User: The target is a malectin-like domain-containing protein: MRNQCASRTMAPRWWLLILCLAGNELHGRAQLDSRGFINIDCGLQGEESYVNDETKLVYVSDAGFTNSGTPYNISAENYRPWRSRNVRSLRSFPDGVRNCYTLGSLVSGLKYLFRATFLYGNYDGLNKRPATFDLYIGVNFWMVVNMSWWGLDQDNTATVEAIIVVPRDLVQVCLVNTGGGTPFISGLELRPLKMSLYPQAMVP

The starting nanobody, numbered sequentially, is: EVQLVESGGGLVQAGESLRLSCAASGSIANFLLLGWYRQPPGKQREGVAAISRVGRTNYAESVKGRFAISKANAKNTVYLQMNSLRPEDTAVYYCKVALSEGLYWGQGTQVTVSS

Co-folded model of the target and the binder:
Amino acid sequence: MRNQCASRTMAPRWWLLILCLAGNELHGRAQLDSRGFINIDCGLQGEESYVNDETKLVYVSDAGFTNSGTPYNISAENYRPWRSRNVRSLRSFPDGVRNCYTLGSLVSGLKYLFRATFLYGNYDGLNKRPATFDLYIGVNFWMVVNMSWWGLDQDNTATVEAIIVVPRDLVQVCLVNTGGGTPFISGLELRPLKMSLYPQAMVP
Amino acid sequence: EVQLVESGGGLVQAGESLRLSCAASGSIANFLLLGWYRQPPGKQREGVAAISRVGRTNYAESVKGRFAISKANAKNTVYLQMNSLRPEDTAVYYCKVALSEGLYWGQGTQVTVSS
């Protein structure tokens, strides 16, 4: 069994995967702690960080997490005001077979929710369906990114998630070019699952 | 909430060195970005140096080779070693910590380099 959690559905923009419990907690009692979250705006240019207006979470450029690929913005014609800022830019990997984000200072043995977000937005001006490529978390195959199968066009986003116990304090999330087009990524987020071993549904 | 306090600024002669320290009141182990910025007199704040979680560093071209950023996680502290100082390095220096829950800035420390 490769990875436990993946979503291939497109719109609506957020789907609450079975492995990702949301909205059922009593907010005044189970305080949300965003400490340890890693929120990367892939291909962000012109600044190194910002506060997301909707979530109030800090997003940072990917400059400290990868040393390959080329940043782009989606084309102006594909800009939509209802879309989150963190999908307006992306990093494209036209060269090399395997290109990785390196995420350090993780807590060994802790579960992390990994989220990757993709928006083609005609960034290369080719008006073609996006590519097919593989995602890995470390040595573990995560999934095939196939933008045609997800029904994605220039206006849709795709978000995929997995929950992985990290065995060390560092992990790589890698895009592997399988010959089906140029890999790219718009966002990469990690969420430590620091809560007790007890399920959240057990909260009185 | 993290509170940042810079120290180590002062008046020095051109060619001398200074080491700035930035002590955090809360843990910064989960940082997304640690950096140093400066605001020269009459100018906008500009980036000087940044360090990532895996130790990858980035520098402004004007300081590359002269300045070095480092962190001591056990001491919850960020440093900026500034060598071969020039009058144009005169500025208020600020440290910045980006955590998922917020952006935090220190109050700044003055560095003045006289010829």
């Amino acid at each position: 069994m490769r990875n436990q959690c993946a979503s291939r559905t497109m719109a609506p923009r957020w789907w609450l995967l079975i492995l990702c419990l949301a909205g059922n907690e009593l907010h005044g009692r189970a305080q949300l702690d965003s400490r340890g979250f890693i929120n990367i705006d892939c291909g962000l240019q012109g600044e190194e960080s910002y506060v997301n207006d909707e979530t109030k979470l800090v997003y940072v450029s990917d400059a400290g997490f990868t040393n390959s690929g080329t940043p782009y913005n989606i084309s102006a014609e594909n800009y939509r005001p209802w879309r989150s800022r963190n999908v307006r830019s992306l990093r494209s990997f036209p060269d090399g077979v395997r290109n990785c984000y390196t995420l350090g200072s993780l807590v060994s043995g802790l579960k992390y929710l990994f989220r990757a977000t993709f928006l083609y937005g005609n960034y290369d001006g080719l008006n073609k369906r996006p590519a097919t490529f593989d995602l890995y978390i470390g040595v573990n195959f995560w999934m095939v990114v196939n933008m045609s199968w997800w029904g994605l066009d220039q206006d849709n986003t795709a978000t995929v998630e997995a929950i992985i116990v990290v065995p060390r304090d560092l992990v790589q999330v890698c895009l592997v070019n399988t010959g089906g087009g140029t890999p790219f990524i718009s966002g990469l987020e990690l969420r430590p699952l620091k809560m007790s071993l007890y399920p959240q549904a057990m909260v009185p | 909430e993290v509170q940042l306090v810079e120290s180590g600024g002062g008046l020095v002669q051109a060619g001398e060195s200074l080491r700035l320290s930035c002590a955090a009141s809360g843990s910064i182990a989960n940082f997304l970005l640690l950096g140093w910025y400066r605001q020269p007199p009459g100018k906008q704040r500009e980036g000087v140096a940044a360090i990532s979680r895996v130790g990858r560093t980035n520098y402004a071209e004007s300081v590359k080779g002269r300045f070095a950023i480092s962190k001591a996680n056990a001491k919850n502290t960020v440093y900026l070693q500034m060598n071969s100082l020039r009058p144009e390095d005169t500025a208020v220096y600020y440290c910045k910590v980006a955590l998922s829950e917020g952006l935090y800035w220190g109050q700044g420390t003055q560095v003045t380099v006289s010829s």

Advisor: All structures and outcomes here are computed predictions, not binding measurements.

User: Tell me whether the nanobody binds the target better or worse with alanine in place of its Leu103.

Advisor: Predicted binding is worse, so the starting design remains the template. This CDR3 leucine rests against target Val51 and Val58, a hydrophobic patch that alanine is probably too short to cover. The variant cannot be placed reliably.

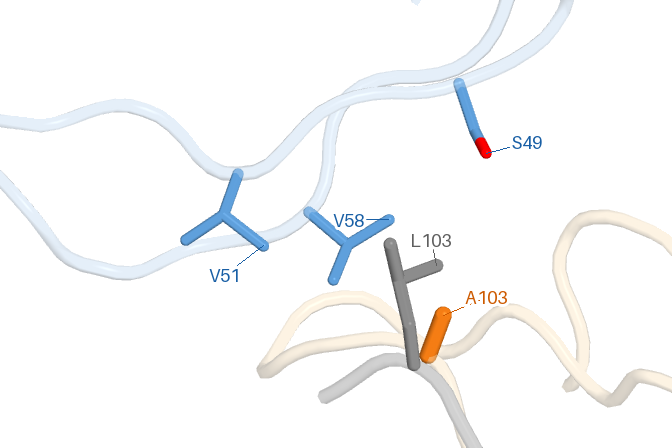
Alanine (orange) in place of Leu103 (gray), overlaid on the earlier pose, with target Val51 and Val58 in blue. Only one of the repeated predictions is pictured each time, with dashes for its possible hydrogen bonds; the discussion ignores those that don't recur across predictions.

User: True or false: lysine in place of Arg56 would favor binding.

Advisor: True, as modelled, and it enters the template. In CDR2, arginine touches target Gly64. Lysine keeps that contact, reaches Asn67 and hydrogen-bonds to the Ala63 backbone.

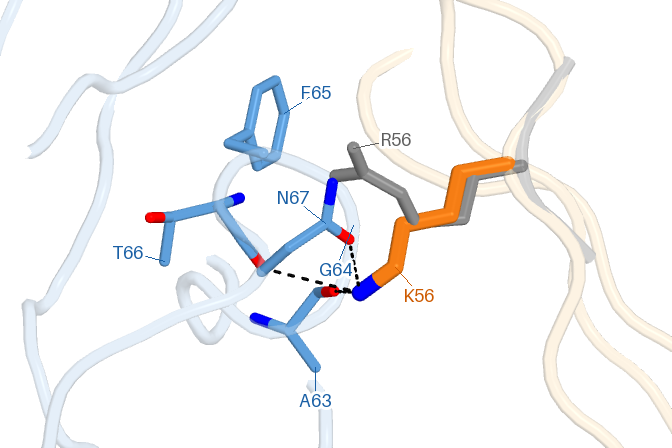
Lysine in place of Arg56, with target Ala63, Gly64 and Asn67.

User: Comment on whether methionine in place of Arg53 favors binding.

Advisor: It greatly favors predicted binding and is kept. Methionine gives up arginine's hydrogen bonds to the target's Gly104 and Ser105 backbone, but still meets those residues and Ile38, and adds Phe65. An uncharged chain probably suits this hydrophobic site better.

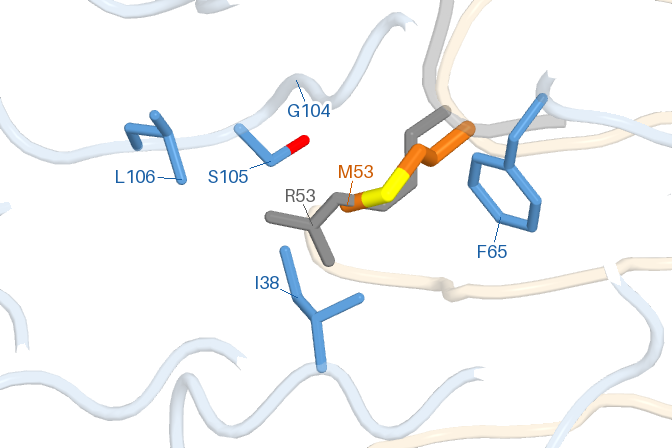
Methionine in place of Arg53, with target Ile38, Phe65 and Gly104.

User: How would phenylalanine in place of Asn30, alanine in place of Thr57 and leucine in place of Asn58 change engagement?

Advisor: They strengthen predicted engagement, and all carry forward. Phe30 in CDR1 settles against target Gly36, where asparagine only grazed Ser105. Leu58 keeps asparagine's contact with target Ala63 without its hydrogen bond, and position 57 makes no lasting contact either way. This trial cannot divide the credit.

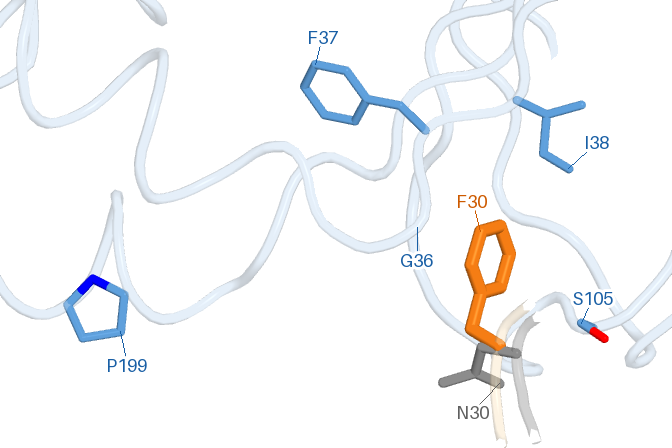
Phenylalanine in place of Asn30, with target Gly36 and Ser105.

User: Is binding better or worse with leucine in place of both Phe30 and Ser100, and valine in place of Leu33?

Advisor: Far worse in the prediction, so the template stands. The original residues meet target Gly36, Phe37 and Glu48 respectively, and binder Ser100 pairs backbones with target Val58. The variant has no dependable pose to show which change matters.

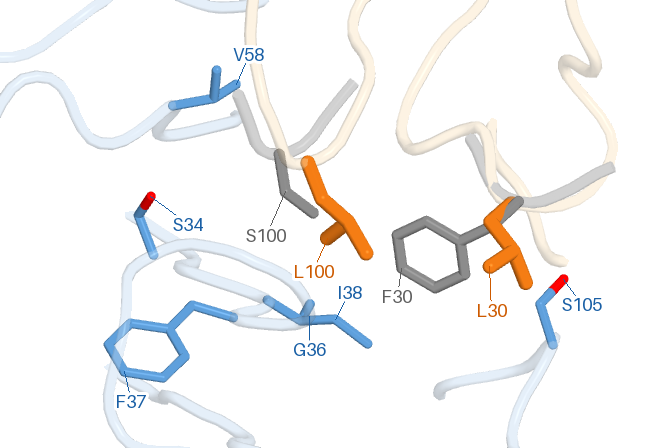
Leucine in place of Ser100 and Phe30, with target Gly36, Phe37 and Val58.

User: True or false: serine in place of Val54 would favor binding.

Advisor: False; predicted binding is about equal, and valine stays. Valine lies against the target's Thr102 and Leu103, whereas serine touches Phe65 and hydrogen-bonds to the Thr102 and Gly104 backbone. The polar gains may offset the lost packing.

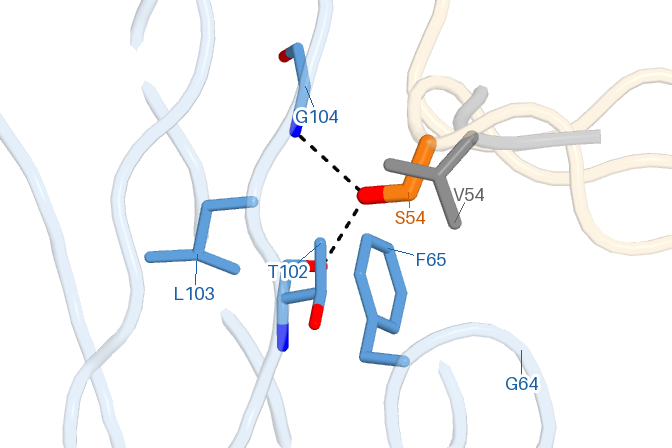
Serine in place of Val54, with target Phe65, Thr102 and Gly104.

User: Do alanine in place of Phe31, aspartate in place of Gly55 and serine in place of Glu101 favor or disfavor binding?

Advisor: Together they favor computed binding and join the template. Glu101 only skimmed the target, whereas Ser101's backbone hydrogen-bonds to target Ser34. Binder Ala29 also gains a backbone bond to target Ser105. Positions 31 and 55 make no steady contact before or after, and no substitution can be credited alone.

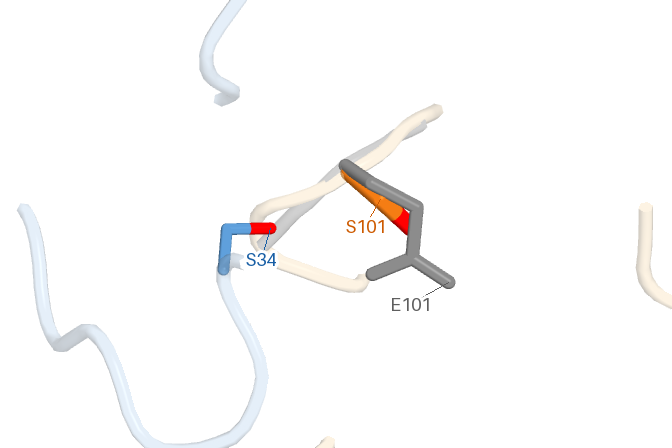
Serine in place of Glu101, with target Ser34.

User: How would leucine in place of the binder's Gly102 change engagement?

Advisor: It sharply weakens predicted engagement and is dropped. Both residues merely brush target Val58, so direct contacts don't explain this. Binder Ser100 trades its bond to target Asn39 for one to Ser34, hinting that glycine's flexibility helps shape CDR3.

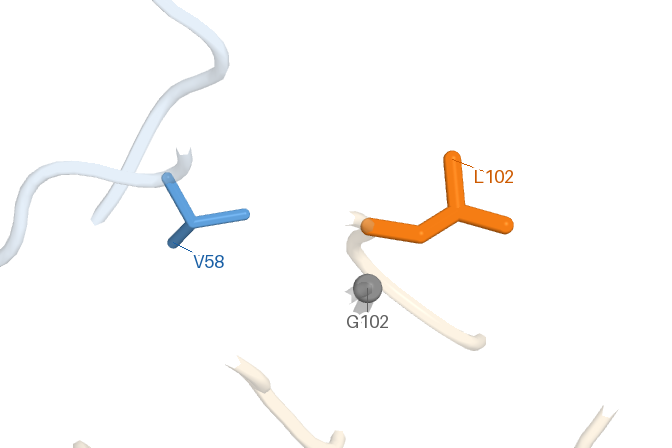
Leucine in place of Gly102, with target Val58.

User: Is binding better or worse with tyrosine in place of Phe30, isoleucine in place of Met53 and tryptophan in place of the binder's Leu103?

Advisor: Far worse, as modelled; none is kept. Phe30 by now touches target Arg35, Gly36, Ser105, Val107 and Met195, while tyrosine retains only Arg35 and Gly36. Ile53 loses target Ile38 and Gly104, though it gains Ser105. Trp103 keeps leucine's partners. Lost packing may be responsible, but no substitution is isolated.

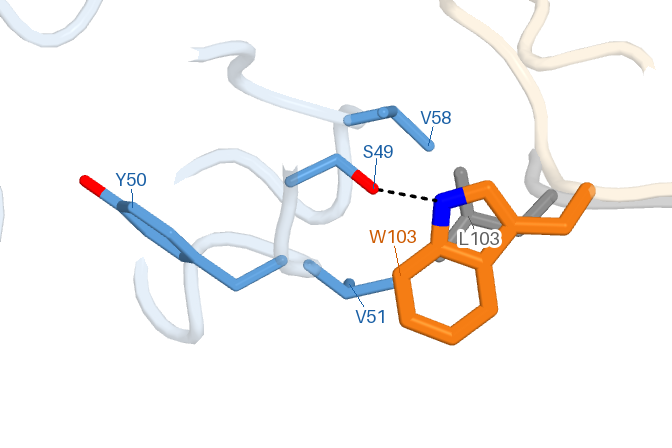
Tryptophan in place of Leu103, with target Tyr50, Val51 and Val58.

User: True or false: leucine in place of Ser52 would favor binding.

Advisor: False; it strongly disfavors predicted binding, and serine stays. Leucine still meets target Gly64 and Phe65 but lacks serine's hydrogen bond to the Gly64 backbone. Binder Lys56 also loses its bonds to target Ala63 and Thr66, suggesting that the bulk displaces CDR2.

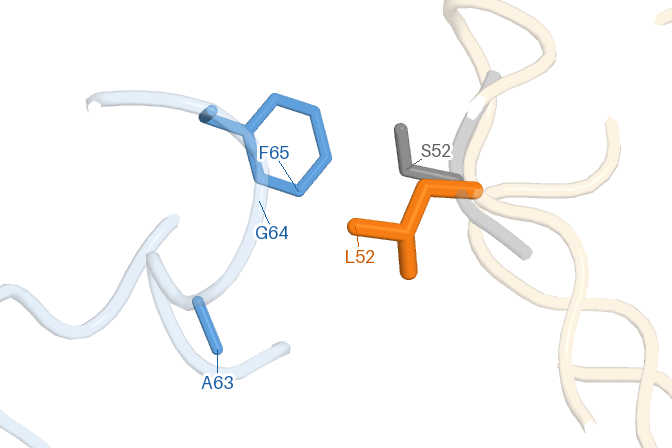
Leucine in place of Ser52, with target Gly64 and Phe65.

User: Comment on whether phenylalanine in place of Leu32 favors binding.

Advisor: It heavily disfavors modelled binding and is discarded. Leucine sits against target Ile38 and Val60; phenylalanine adds Phe37, Asn39 and Val58. The contacts alone don't explain the loss, though the ring may crowd a leucine-sized space.

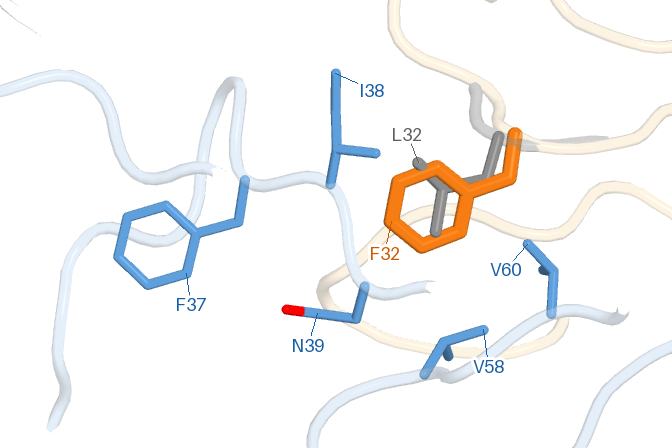
Phenylalanine in place of Leu32, with target Ile38, Val58 and Val60.

User: How would arginine in place of Lys56 change engagement now?

Advisor: Predicted engagement hardly changes, so lysine remains. Arginine keeps the bond to the target's Thr66 backbone and lies along Gly64, Thr66 and Asn67, but loses the bonds to Ala63 and Asn67. Lysine's earlier advantage apparently depends on its surroundings.

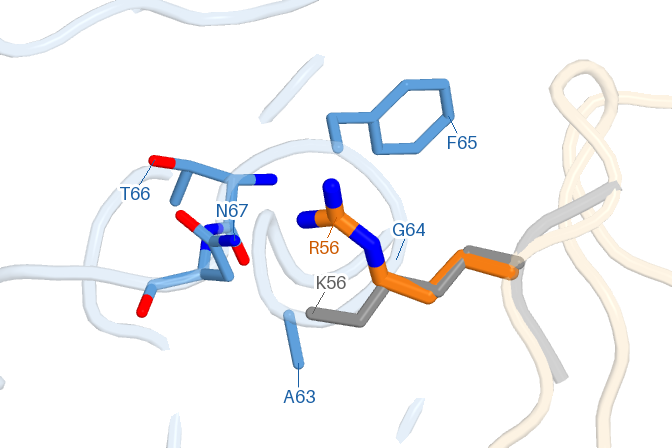
Arginine in place of Lys56, with target Gly64, Thr66 and Asn67.

User: Does the nanobody bind better or worse with glycine in place of Asp55?

Advisor: Neither; computed binding looks about equal, and the template keeps aspartate. Neither residue holds a contact with the target, so aspartate probably contributed little to the earlier gain.

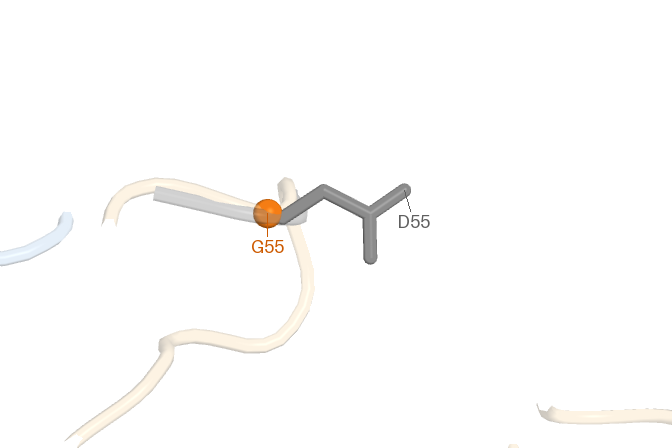
Glycine in place of Asp55, with no target residue close enough to draw.

User: True or false: glycine in place of Ser101 would favor binding.

Advisor: False; expected binding is essentially unaffected, and serine stays. Glycine loses the backbone bond to target Ser34 and only grazes the surface, so that bond seems dispensable.

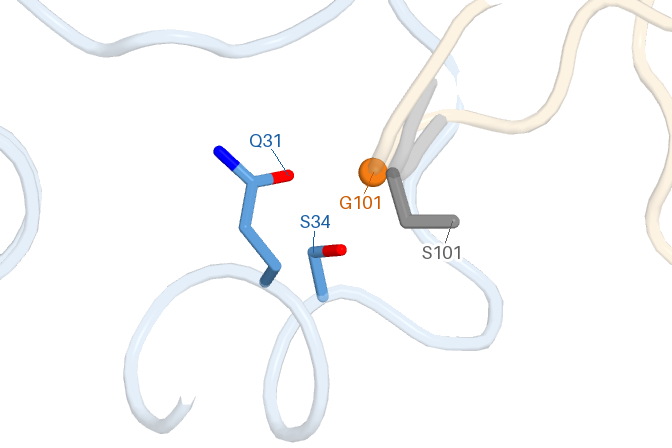
Glycine in place of Ser101, with target Gln31 and Ser34.

User: Do glutamate in place of Leu32, histidine in place of Ser100 and threonine in place of the binder's Leu103 favor or disfavor binding?

Advisor: They strongly disfavor predicted binding, and the template stands. No reliable pose emerges. The leucines cover hydrophobic target residues, including Ile38 and Val51, which probably suit charged or polar replacements poorly. Histidine may also disturb serine's bonds to target Asn39 and Val58.

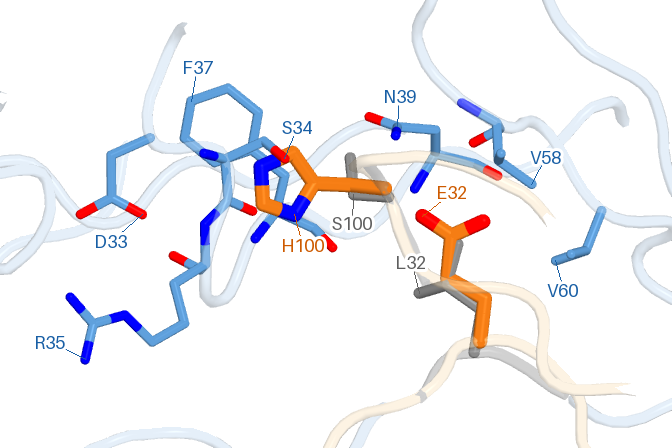
Histidine in place of Ser100 and glutamate in place of Leu32, overlaid on the earlier pose, with target Asn39, Val58 and Val60.

User: How would alanine in place of Ser52, arginine in place of Lys96 and isoleucine in place of Ser101 change engagement?

Advisor: They greatly weaken modelled engagement and are dropped. Ala52 loses the bond to target Gly64 and the contact with Phe65. Arg96 preserves the bond to target Ser49, while Ile101 trades its position's bond to target Ser34 for packing there and on Arg35. Losing Ser52's hydroxyl is a plausible but unproven cause.

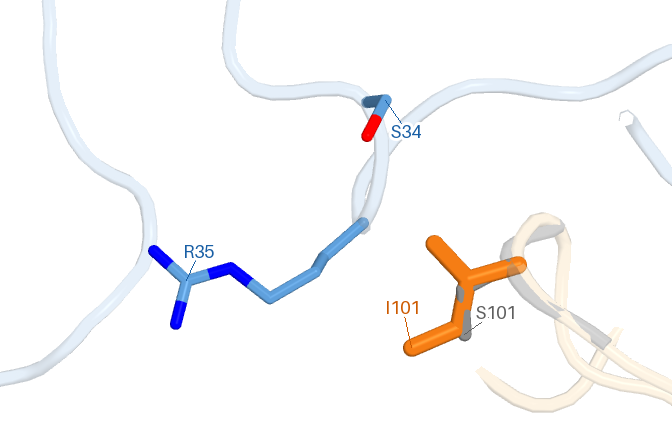
Isoleucine in place of Ser101, with target Ser34 and Arg35.

User: Tell me whether asparagine in place of Leu58 leaves the nanobody binding the target better or worse.

Advisor: Neither; predicted binding is similar, and leucine stays. Leucine rests on target Ala63, which asparagine scarcely reaches, and binder Lys56 loses its bonds to target Thr66 and Asn67. These contacts seem optional, which indirectly points to Phe30 for the gain that came when Leu58 entered.

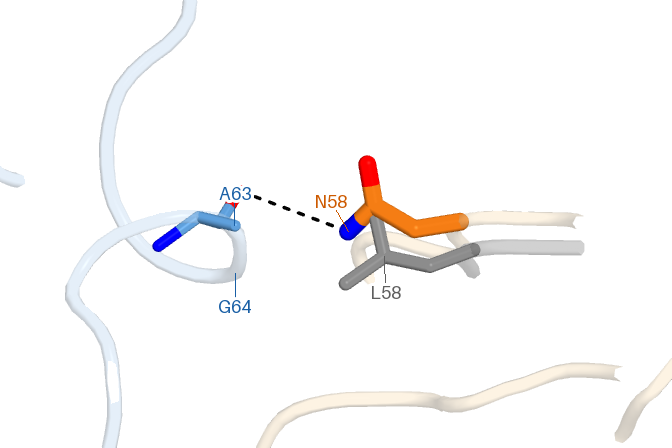
Asparagine in place of Leu58, with target Ala63 and Gly64.

User: Which design is best overall?

Advisor: The current template, predicted to bind far better than the start: EVQLVESGGGLVQAGESLRLSCAASGSIAFALLLGWYRQPPGKQREGVAAISMVDKALYAESVKGRFAISKANAKNTVYLQMNSLRPEDTAVYYCKVALSSGLYWGQGTQVTVSS

It carries Phe30, Ala31, Met53, Asp55, Lys56, Ala57, Leu58 and Ser101.

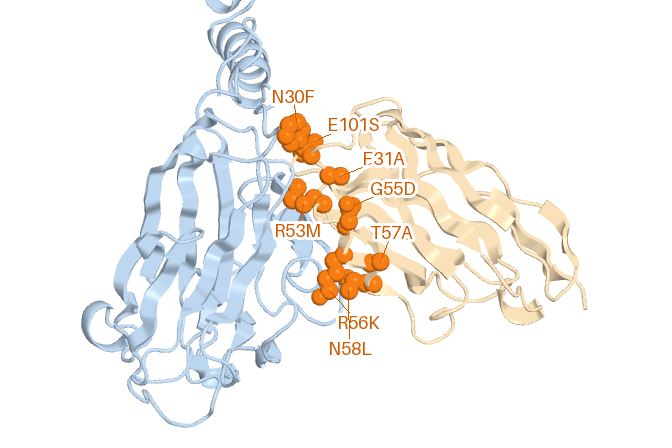
The final complex, with the target pale blue, the binder pale orange and side chains that differ from the start as orange spheres.

User: What does this target want from a binder?

Advisor: The predictions favor well-fitted hydrophobic side chains: methionine at binder position 53 against target Ile38 and Phe65, leucine at 32 against Ile38 and Val60, leucine at 103 against Val51 and Val58, and probably phenylalanine at 30 near Gly36.

They also favor small residues nearby: serine at 52 bonding to the target's Gly64 backbone, glycine at 102 and, less certainly, serine at 100. Lysine or arginine serves at 56, and binder positions 54, 55, 58 and 101 tolerate some variation.

They disfavor added bulk at 32, 52 or 102, trimming 103 to alanine, and probably charge against the hydrophobic patches. Touching more of the target does not by itself improve predicted binding.